Engineer: The target is a HigA family addiction module antidote protein from Alphaproteobacteria.

Target sequence: MPRTRTHPGEVLREEFMKPLNLSANALALALRVPATRIGDIIRTEKPRAVTADTAIRLARYFGTSPEFWLNLQSAYDLSCTLADRGAAIERDVRPRKEVAA

Starting nanobody, numbered sequentially: EVQLVESGGGLVQPGGSLRLSCAASGRNFTPINMGWFRQAPGQEREFVALITPIYGPADYSDSAKGRFTISRDNAKNTVYLQMNSLKPEDTGVYFCAARAASPDLERYWGQGTQVTVSS

Modelled complex:
Amino acid sequence: MPRTRTHPGEVLREEFMKPLNLSANALALALRVPATRIGDIIRTEKPRAVTADTAIRLARYFGTSPEFWLNLQSAYDLSCTLADRGAAIERDVRPRKEVAA
Amino acid sequence: EVQLVESGGGLVQPGGSLRLSCAASGRNFTPINMGWFRQAPGQEREFVALITPIYGPADYSDSAKGRFTISRDNAKNTVYLQMNSLKPEDTGVYFCAARAASPDLERYWGQGTQVTVSS
Repeated sequence: MPRTRTHPGEVLREEFMKPLNLSANALALALRVPATRIGDIIRTEKPRAVTADTAIRLARYFGTSPEFWLNLQSAYDLSCTLADRGAAIERDVRPRKEVAA
Repeated sequence: EVQLVESGGGLVQPGGSLRLSCAASGRNFTPINMGWFRQAPGQEREFVALITPIYGPADYSDSAKGRFTISRDNAKNTVYLQMNSLKPEDTGVYFCAARAASPDLERYWGQGTQVTVSS
């Protein structure tokens, strides 16, 4: 179901790695992380989350802020959770009635 | 062979707005990310904003967040920086930057456009 936001791994793969001809192995070496970490982040199925550590490394290498990567991850996680559990959460958790005061 | 041409700079009062443009041209030029940096006299060039070409997420410096908006027109290979609520500390030369699709991580710079915020 294509209702989720774009995972930061897709942005990394399509907008940074491919245009620069960077393989997962080459990027992992440059970032000083295991190659499997990069592969897991950029894969299309069940992509791994970008952690704060990885975001800082990506930011330094590519010249972004760390928040660029973390905000993408946060938006992805929220979109997935709303799709999977949003209705159940809305049923189970009632708003506090303080807003009208 | 590869050219970035900025425009839209000028003199503006505090609280005012300016819109910068940067057109990219050149054979075999394929920018990955485009963005803006700025430099005040006696200071190092500092990051302002960037935008990616496909999905279009943007990144901003802390000083730009909430006041500046970067956008792009891929058909024209042009990026824009809408600068609102300008302050004297925004004064400087604004440089367009683009990174070519190259294993060397090359970055191309425009000549810069002067932005002066003064009463």

All structures and binding outcomes here are computed, and none is measured.

The first mutant is P57I+A58P+A101L. In the binder's CDR2, Pro57 rests on target Phe68 and Leu72, while Ala58 grazes Phe68. In CDR3, Ala101 meets target Pro19. What happens?

Analyst: The modelled interaction gets stronger, so this becomes the reference. Ile57 keeps both partners and adds target Val11, while binder Tyr55 loses Val11 and Thr6. Pro58 and Leu101 touch what their predecessors did. Isoleucine may fill the hydrophobic patch better, though the three mutations share the credit.

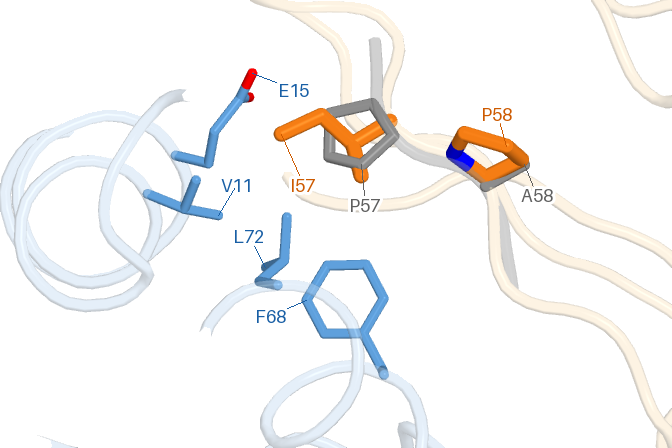
P57I and A58P near target Val11, Glu15, Phe68 and Leu72, with old side chains gray, new ones orange and target residues blue. The close-ups each come from a single predicted structure, whose polar contacts are dashed; the text follows the consensus of the predictions, so the two can differ.

Engineer: What about T52N+L105S? Thr52 in CDR2 hydrogen-bonds to target Glu15 and sits against Phe16 and Phe68. Leu105 in CDR3 contacts target Leu20 and Tyr61.

Analyst: It ranks far worse, and the reference stands. No reliable binding arrangement emerges, so I can't describe new contacts. Asparagine lacks threonine's methyl group, and serine gives up leucine's nonpolar bulk. Either could cost hydrophobic contact.

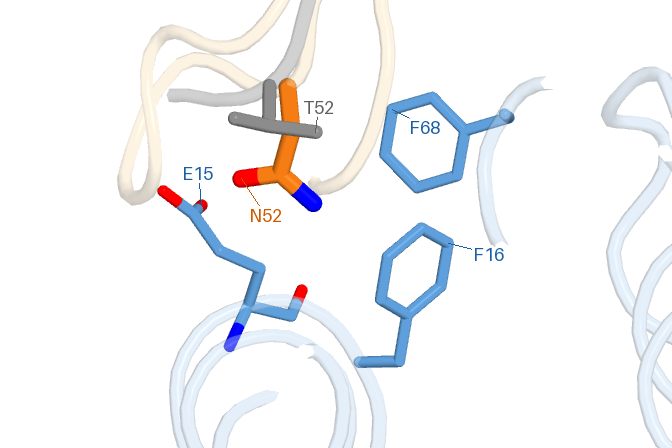
T52N overlaid on the reference pose, beside target Glu15, Phe16 and Phe68.

Engineer: Next is I54K+R99K. Ile54 in CDR2 lies against target Glu15 and makes a backbone hydrogen bond to it. Arg99 in CDR3 only brushes target Tyr61 and Phe62.

Analyst: This pair is predicted to bind more tightly, and both mutations carry forward. Lys54 retains the Glu15 contacts and adds a salt bridge to target Glu14. Lys99 hydrogen-bonds to the backbone of target Phe62. A positive charge plausibly suits this acidic stretch of helix, but either lysine could be responsible.

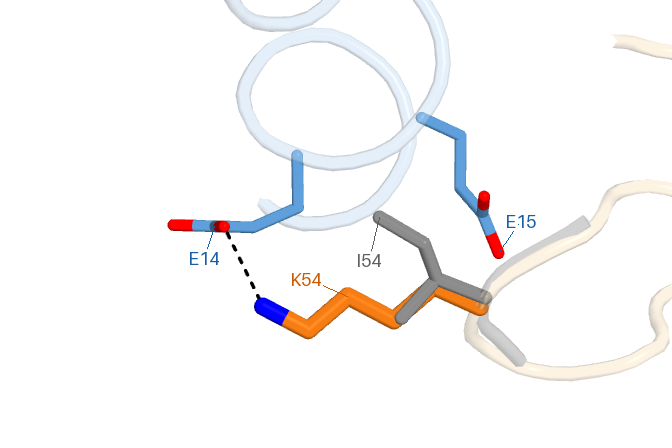
I54K beside target Glu14 and Glu15.

Engineer: How does K54N+D59M fare? Lys54 has those contacts with target Glu14 and Glu15. Asp59 in CDR2 hydrogen-bonds to the side chain and backbone of target Ser65, and touches Phe68.

Analyst: The modelled interaction gets much weaker, so we keep the reference. The binder's placement is too uncertain to interpret. Asparagine cannot form the salt bridge, and methionine is a poor substitute for a carboxylate that accepts hydrogen bonds, so two polar anchors are probably lost together.

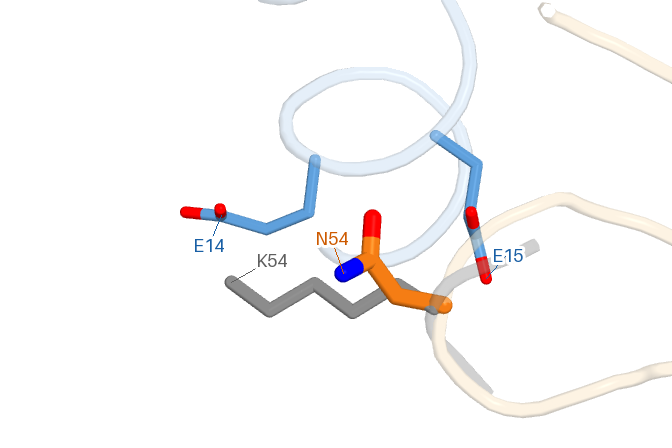
K54N overlaid on the reference pose, near target Glu14 and Glu15.

Engineer: Consider P53V+Y55F, both in CDR2. Pro53 rests on target Glu15. Tyr55 hydrogen-bonds to target Glu10, lies along Glu10, Glu14 and Glu15, and makes a backbone hydrogen bond to Glu15.

Analyst: That is expected to reduce affinity, and neither mutation stays. Val53 hardly reaches Glu15. Phe55 keeps the ring contacts and backbone bond and adds target Val11, but has no hydroxyl for Glu10. The cost may come from that missing bond, or from losing proline's restraint on the loop.

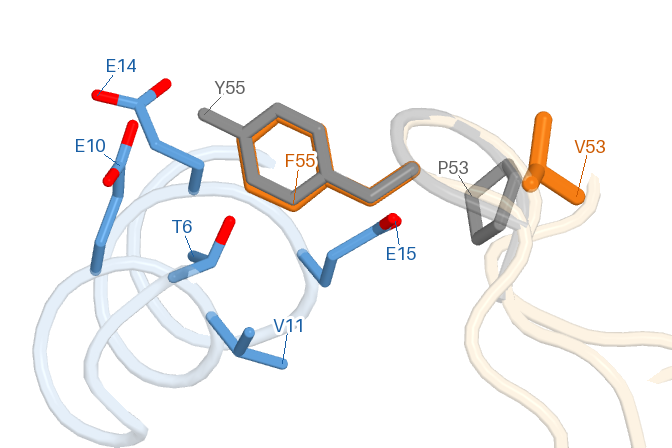
Y55F and P53V with target Glu10, Val11, Glu14 and Glu15.

Engineer: And T52A+L101F? Thr52 bonds to target Glu15 and touches Phe16 and Phe68. In this reference, Leu101 sits on target Leu20.

Analyst: The mutant is predicted to bind far more weakly and is dropped. Ala52 still touches Glu15 but loses the hydrogen bond and both aromatic partners. Phe101 contacts target Leu20 and Leu22. The losses at 52 are the likelier cause, since threonine serves polar and nonpolar neighbours at once, although that mutation isn't isolated.

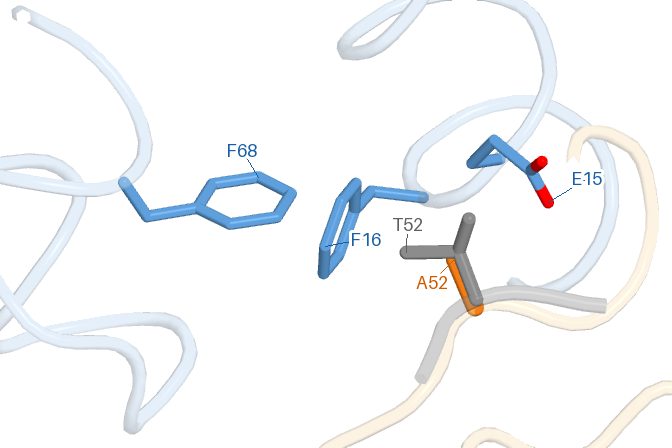
T52A beside target Glu15, Phe16 and Phe68.

Engineer: K54V+G56Y+I57M+D59G changes much of CDR2. Lys54 pairs with target Glu14, Gly56 grazes Glu15, Ile57 covers Val11, Phe68 and Leu72, and Asp59 bonds to Ser65. What is the prediction?

Analyst: It ranks much worse, leaving the reference in place. There is no trustworthy pose to inspect. Valine and glycine remove the side chains behind the salt bridge and the Ser65 bonds, and tyrosine at 56 may constrain the loop. I can't separate those effects from that of Met57.

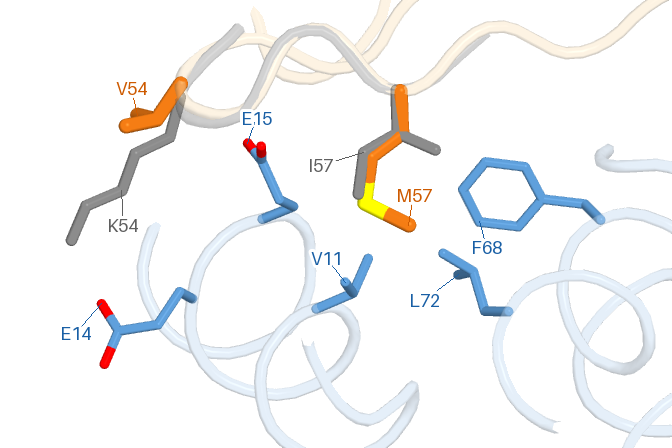
I57M and K54V overlaid on the reference pose, with target Val11, Glu14, Glu15, Phe68 and Leu72.

Engineer: Then take K54E+G56A+D59M+K99L. Again Lys54 pairs with target Glu14, Gly56 skims Glu15 and Asp59 holds Ser65. Lys99 bonds to the backbone of target Phe62.

Analyst: A large drop in affinity is expected, so none is kept. The model finds no convincing arrangement. Glu54 would put a negative charge beside two target glutamates, and Met59 would forfeit aspartate's hydrogen bonds. With those changes present, we learn little about Ala56 or Leu99.

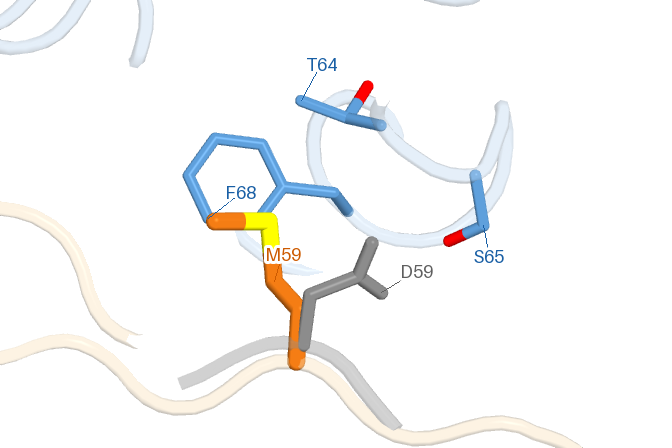
D59M overlaid on the reference pose, near target Thr64, Ser65 and Phe68.

Engineer: What does I32V+L101F do? Ile32 in CDR1 has no consistent contact with the target in this reference, and Leu101 rests on target Leu20.

Analyst: It ranks better and becomes the reference. Val32 also lacks a lasting contact. Phe101 lies against target Gly63 instead, and binder Tyr55 loses its contact with target Glu14. These contacts don't explain the gain. They do accompany a better result than T52A+L101F, which adds to the suspicion of Ala52.

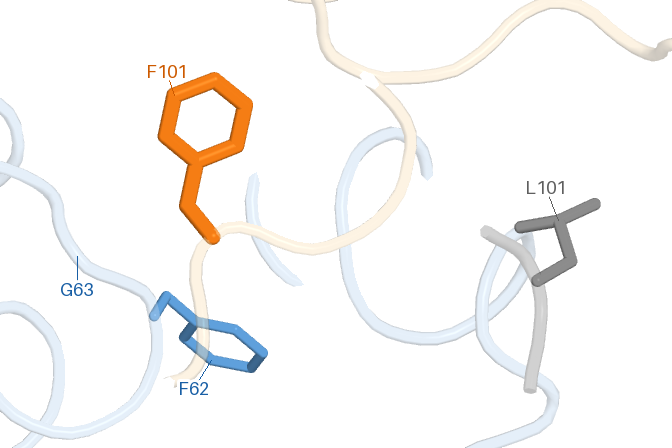
L101F near target Phe62 and Gly63, with the previous binder overlaid on the new pose.

Engineer: Now G56Y+A100V. Gly56 only just reaches target Glu15, and Ala100 in CDR3 only just reaches target Leu20.

Analyst: The modelled interaction gets far weaker, and the reference is unchanged. Tyr56 still only grazes Glu15, and Val100 makes no persistent contact. Binder Tyr55 regains target Glu14 and Phe101 picks up Leu20, so the contacts don't account for the drop. Perhaps the loops need small residues here to hold their shape.

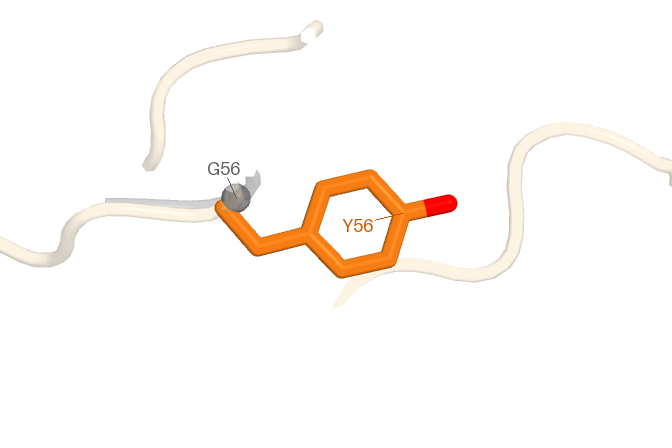
G56Y, with no target residue near enough to be drawn.

Engineer: How about P53K+Y55K+D59N+L105F? Pro53 touches target Glu15, Tyr55 bonds to Glu10 and Glu15, Asp59 bonds to Ser65, and Leu105 now only brushes Leu20.

Analyst: Much weaker binding is predicted, and we set it aside. No dependable pose comes out. Lysines might seem suited to an acidic helix, but here they replace a rigid proline and a flat ring, which may matter more than charge. Asn59 also loses aspartate's charge, and Phe105 adds bulk, so the cause is unresolved.

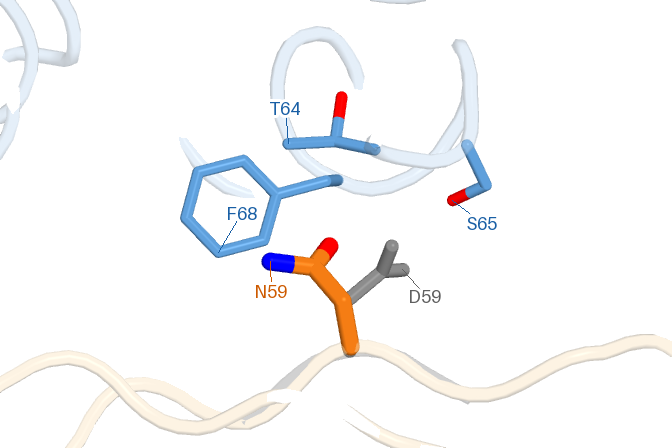
D59N overlaid on the reference pose, beside target Thr64, Ser65 and Phe68.

Engineer: What of T52N+Y55K? Thr52 bonds to target Glu15 next to Phe16 and Phe68. Tyr55 lies over target Glu10 and Glu15 and bonds to both.

Analyst: This one ranks far worse and isn't retained. Its position on the target is uncertain. Both new side chains can donate hydrogen bonds, but neither has the shape of the one it replaces. I infer that this site needs a close fit as well as polarity.

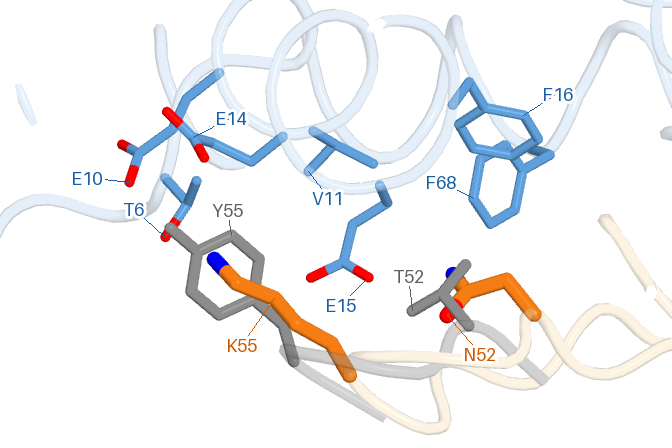
Y55K and T52N with target Glu10, Glu14, Glu15, Phe16 and Phe68.

Engineer: Take L50Y+Y55F. Leu50 in CDR2 rests against target Thr64, and Tyr55 gives its hydroxyl bond to target Glu10.

Analyst: That is expected to reduce affinity sharply, so the reference holds. Tyr50 leaves Thr64 and only skims target Phe16. Phe55 again touches target Val11 and loses the Glu10 bond. Added contacts from binder Lys54 to target Glu15 and Phe101 to Pro19 don't compensate. Both Y55F mutants fall behind, suggesting the hydroxyl matters, and the steeper fall here may reflect a poor fit for Tyr50.

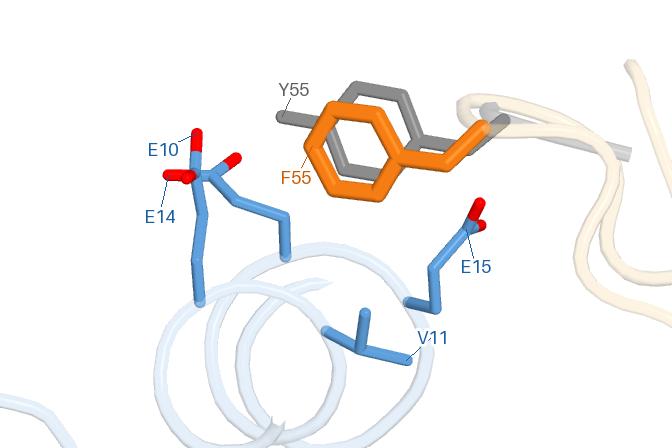
Y55F beside target Glu10, Val11, Glu14 and Glu15.

Engineer: Next comes N33L+K99L+F101L+L105I. Asn33 in CDR1 touches target Phe16. Lys99 by now has no stable partner, Phe101 lies on target Gly63, and Leu105 grazes target Leu20.

Analyst: The mutant is predicted to bind more tightly and takes over as the reference. Leu33 sits on Phe16. Leu99, Leu101 and Ile105 all meet Leu20, with Ile105 also reaching target Leu22. Binder Val32 gains target Pro19 and Leu20, and Tyr55 recovers Glu14. An aliphatic cluster around this hydrophobic patch is a likely explanation, though no single mutation can claim it.

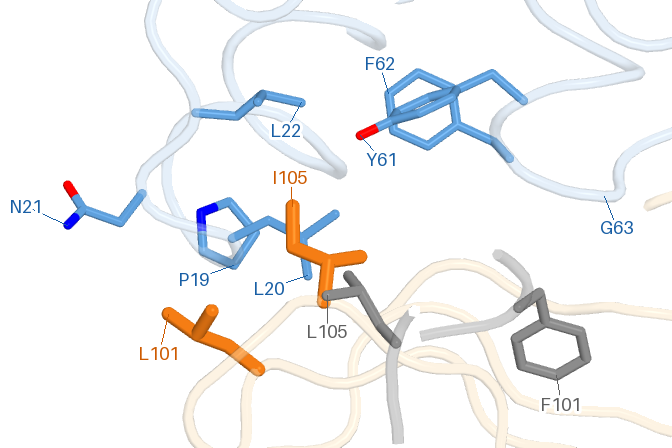
L105I and F101L near target Pro19, Leu20, Leu22, Tyr61 and Gly63.

Engineer: What happens with L33N+L101F, which reverses two of those? Leu33 contacts target Phe16, and Leu101 contacts target Leu20.

Analyst: The modelled interaction gets weaker, so both leucines stay. Asn33 still touches Phe16, Phe101 meets target Leu20 and Asn21, and binder Leu50 gains target Thr64. Leucine may suit the Phe16 ring better than a polar amide does. Phe101 has appeared in both better and worse mutants, so its own effect remains unclear.

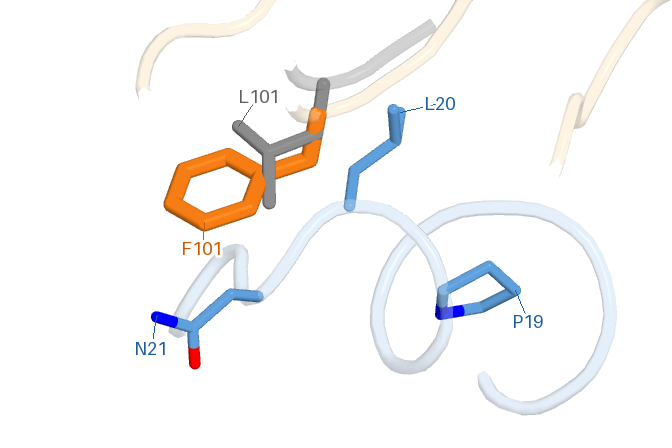
L101F with target Pro19, Leu20 and Asn21.

Engineer: And T52F+L99I? Thr52 still bonds to target Glu15 beside Phe16 and Phe68, while Leu99 rests on target Leu20.

Analyst: It ranks much worse, and the reference remains. The model cannot place this binder with confidence. Phenylalanine has no hydroxyl for Glu15 and may be too large for the space. That fits the poor results with alanine and asparagine at 52, though Ile99 could contribute.

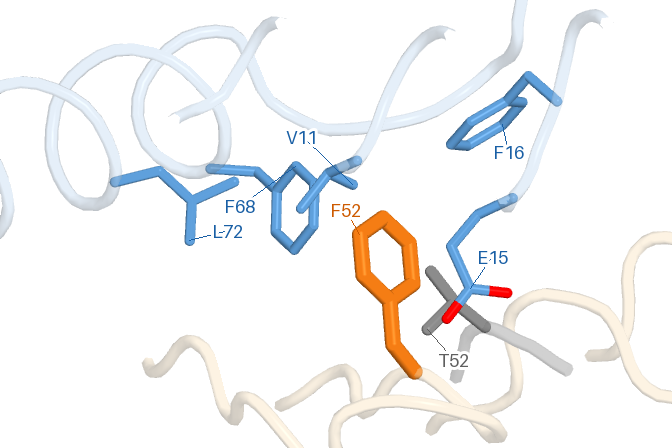
T52F near target Val11, Glu15, Phe16, Phe68 and Leu72.

Engineer: Which design is best overall?

Analyst: The one produced by N33L+K99L+F101L+L105I. Relative to the start, it carries I32V+N33L+I54K+P57I+A58P+R99L+A101L+L105I. It ranks far better than the starting nanobody, and its interface is predicted with confidence.

Final sequence: EVQLVESGGGLVQPGGSLRLSCAASGRNFTPVLMGWFRQAPGQEREFVALITPKYGIPDYSDSAKGRFTISRDNAKNTVYLQMNSLKPEDTGVYFCAALALSPDIERYWGQGTQVTVSS

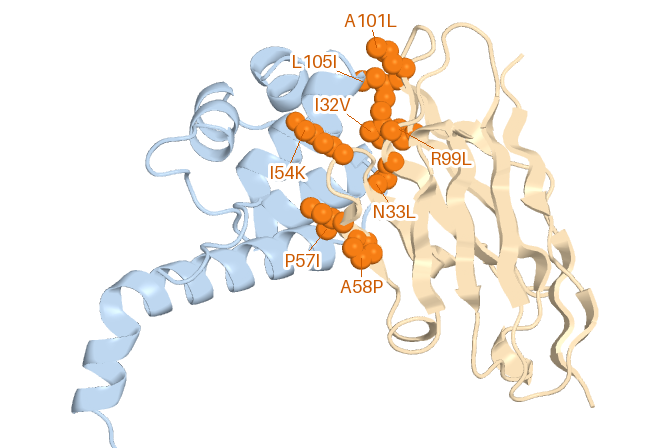
The whole final complex, with the target pale blue, the binder pale orange and side chains that differ from the start as orange spheres.

Engineer: What does this target want from a binder?

Analyst: The predictions favor a CDR2 that matches the acidic helix in both shape and chemistry. Binder Thr52 offers a compact side chain that bonds to target Glu15 while touching Phe16 and Phe68. Lys54 supplies a positive charge for target Glu14, and Tyr55 a ring with a hydroxyl for target Glu10. Further along, binder Asp59 accepts hydrogen bonds from target Ser65.

Around these anchors, they favor aliphatic side chains: Ile57 on target Val11, Phe68 and Leu72, Leu33 on target Phe16, and Val32, Leu99, Leu101 and Ile105 around target Leu20. Binder Arg107 adds a hydrogen bond to the backbone of target Phe62.

They disfavor replacing binder Thr52, Tyr55 or Asp59, removing the positive charge at 54, swapping out Pro53, or adding bulk at 50, 56 or 100. Every mutant combines several mutations, so each of these preferences is an inference from the pattern.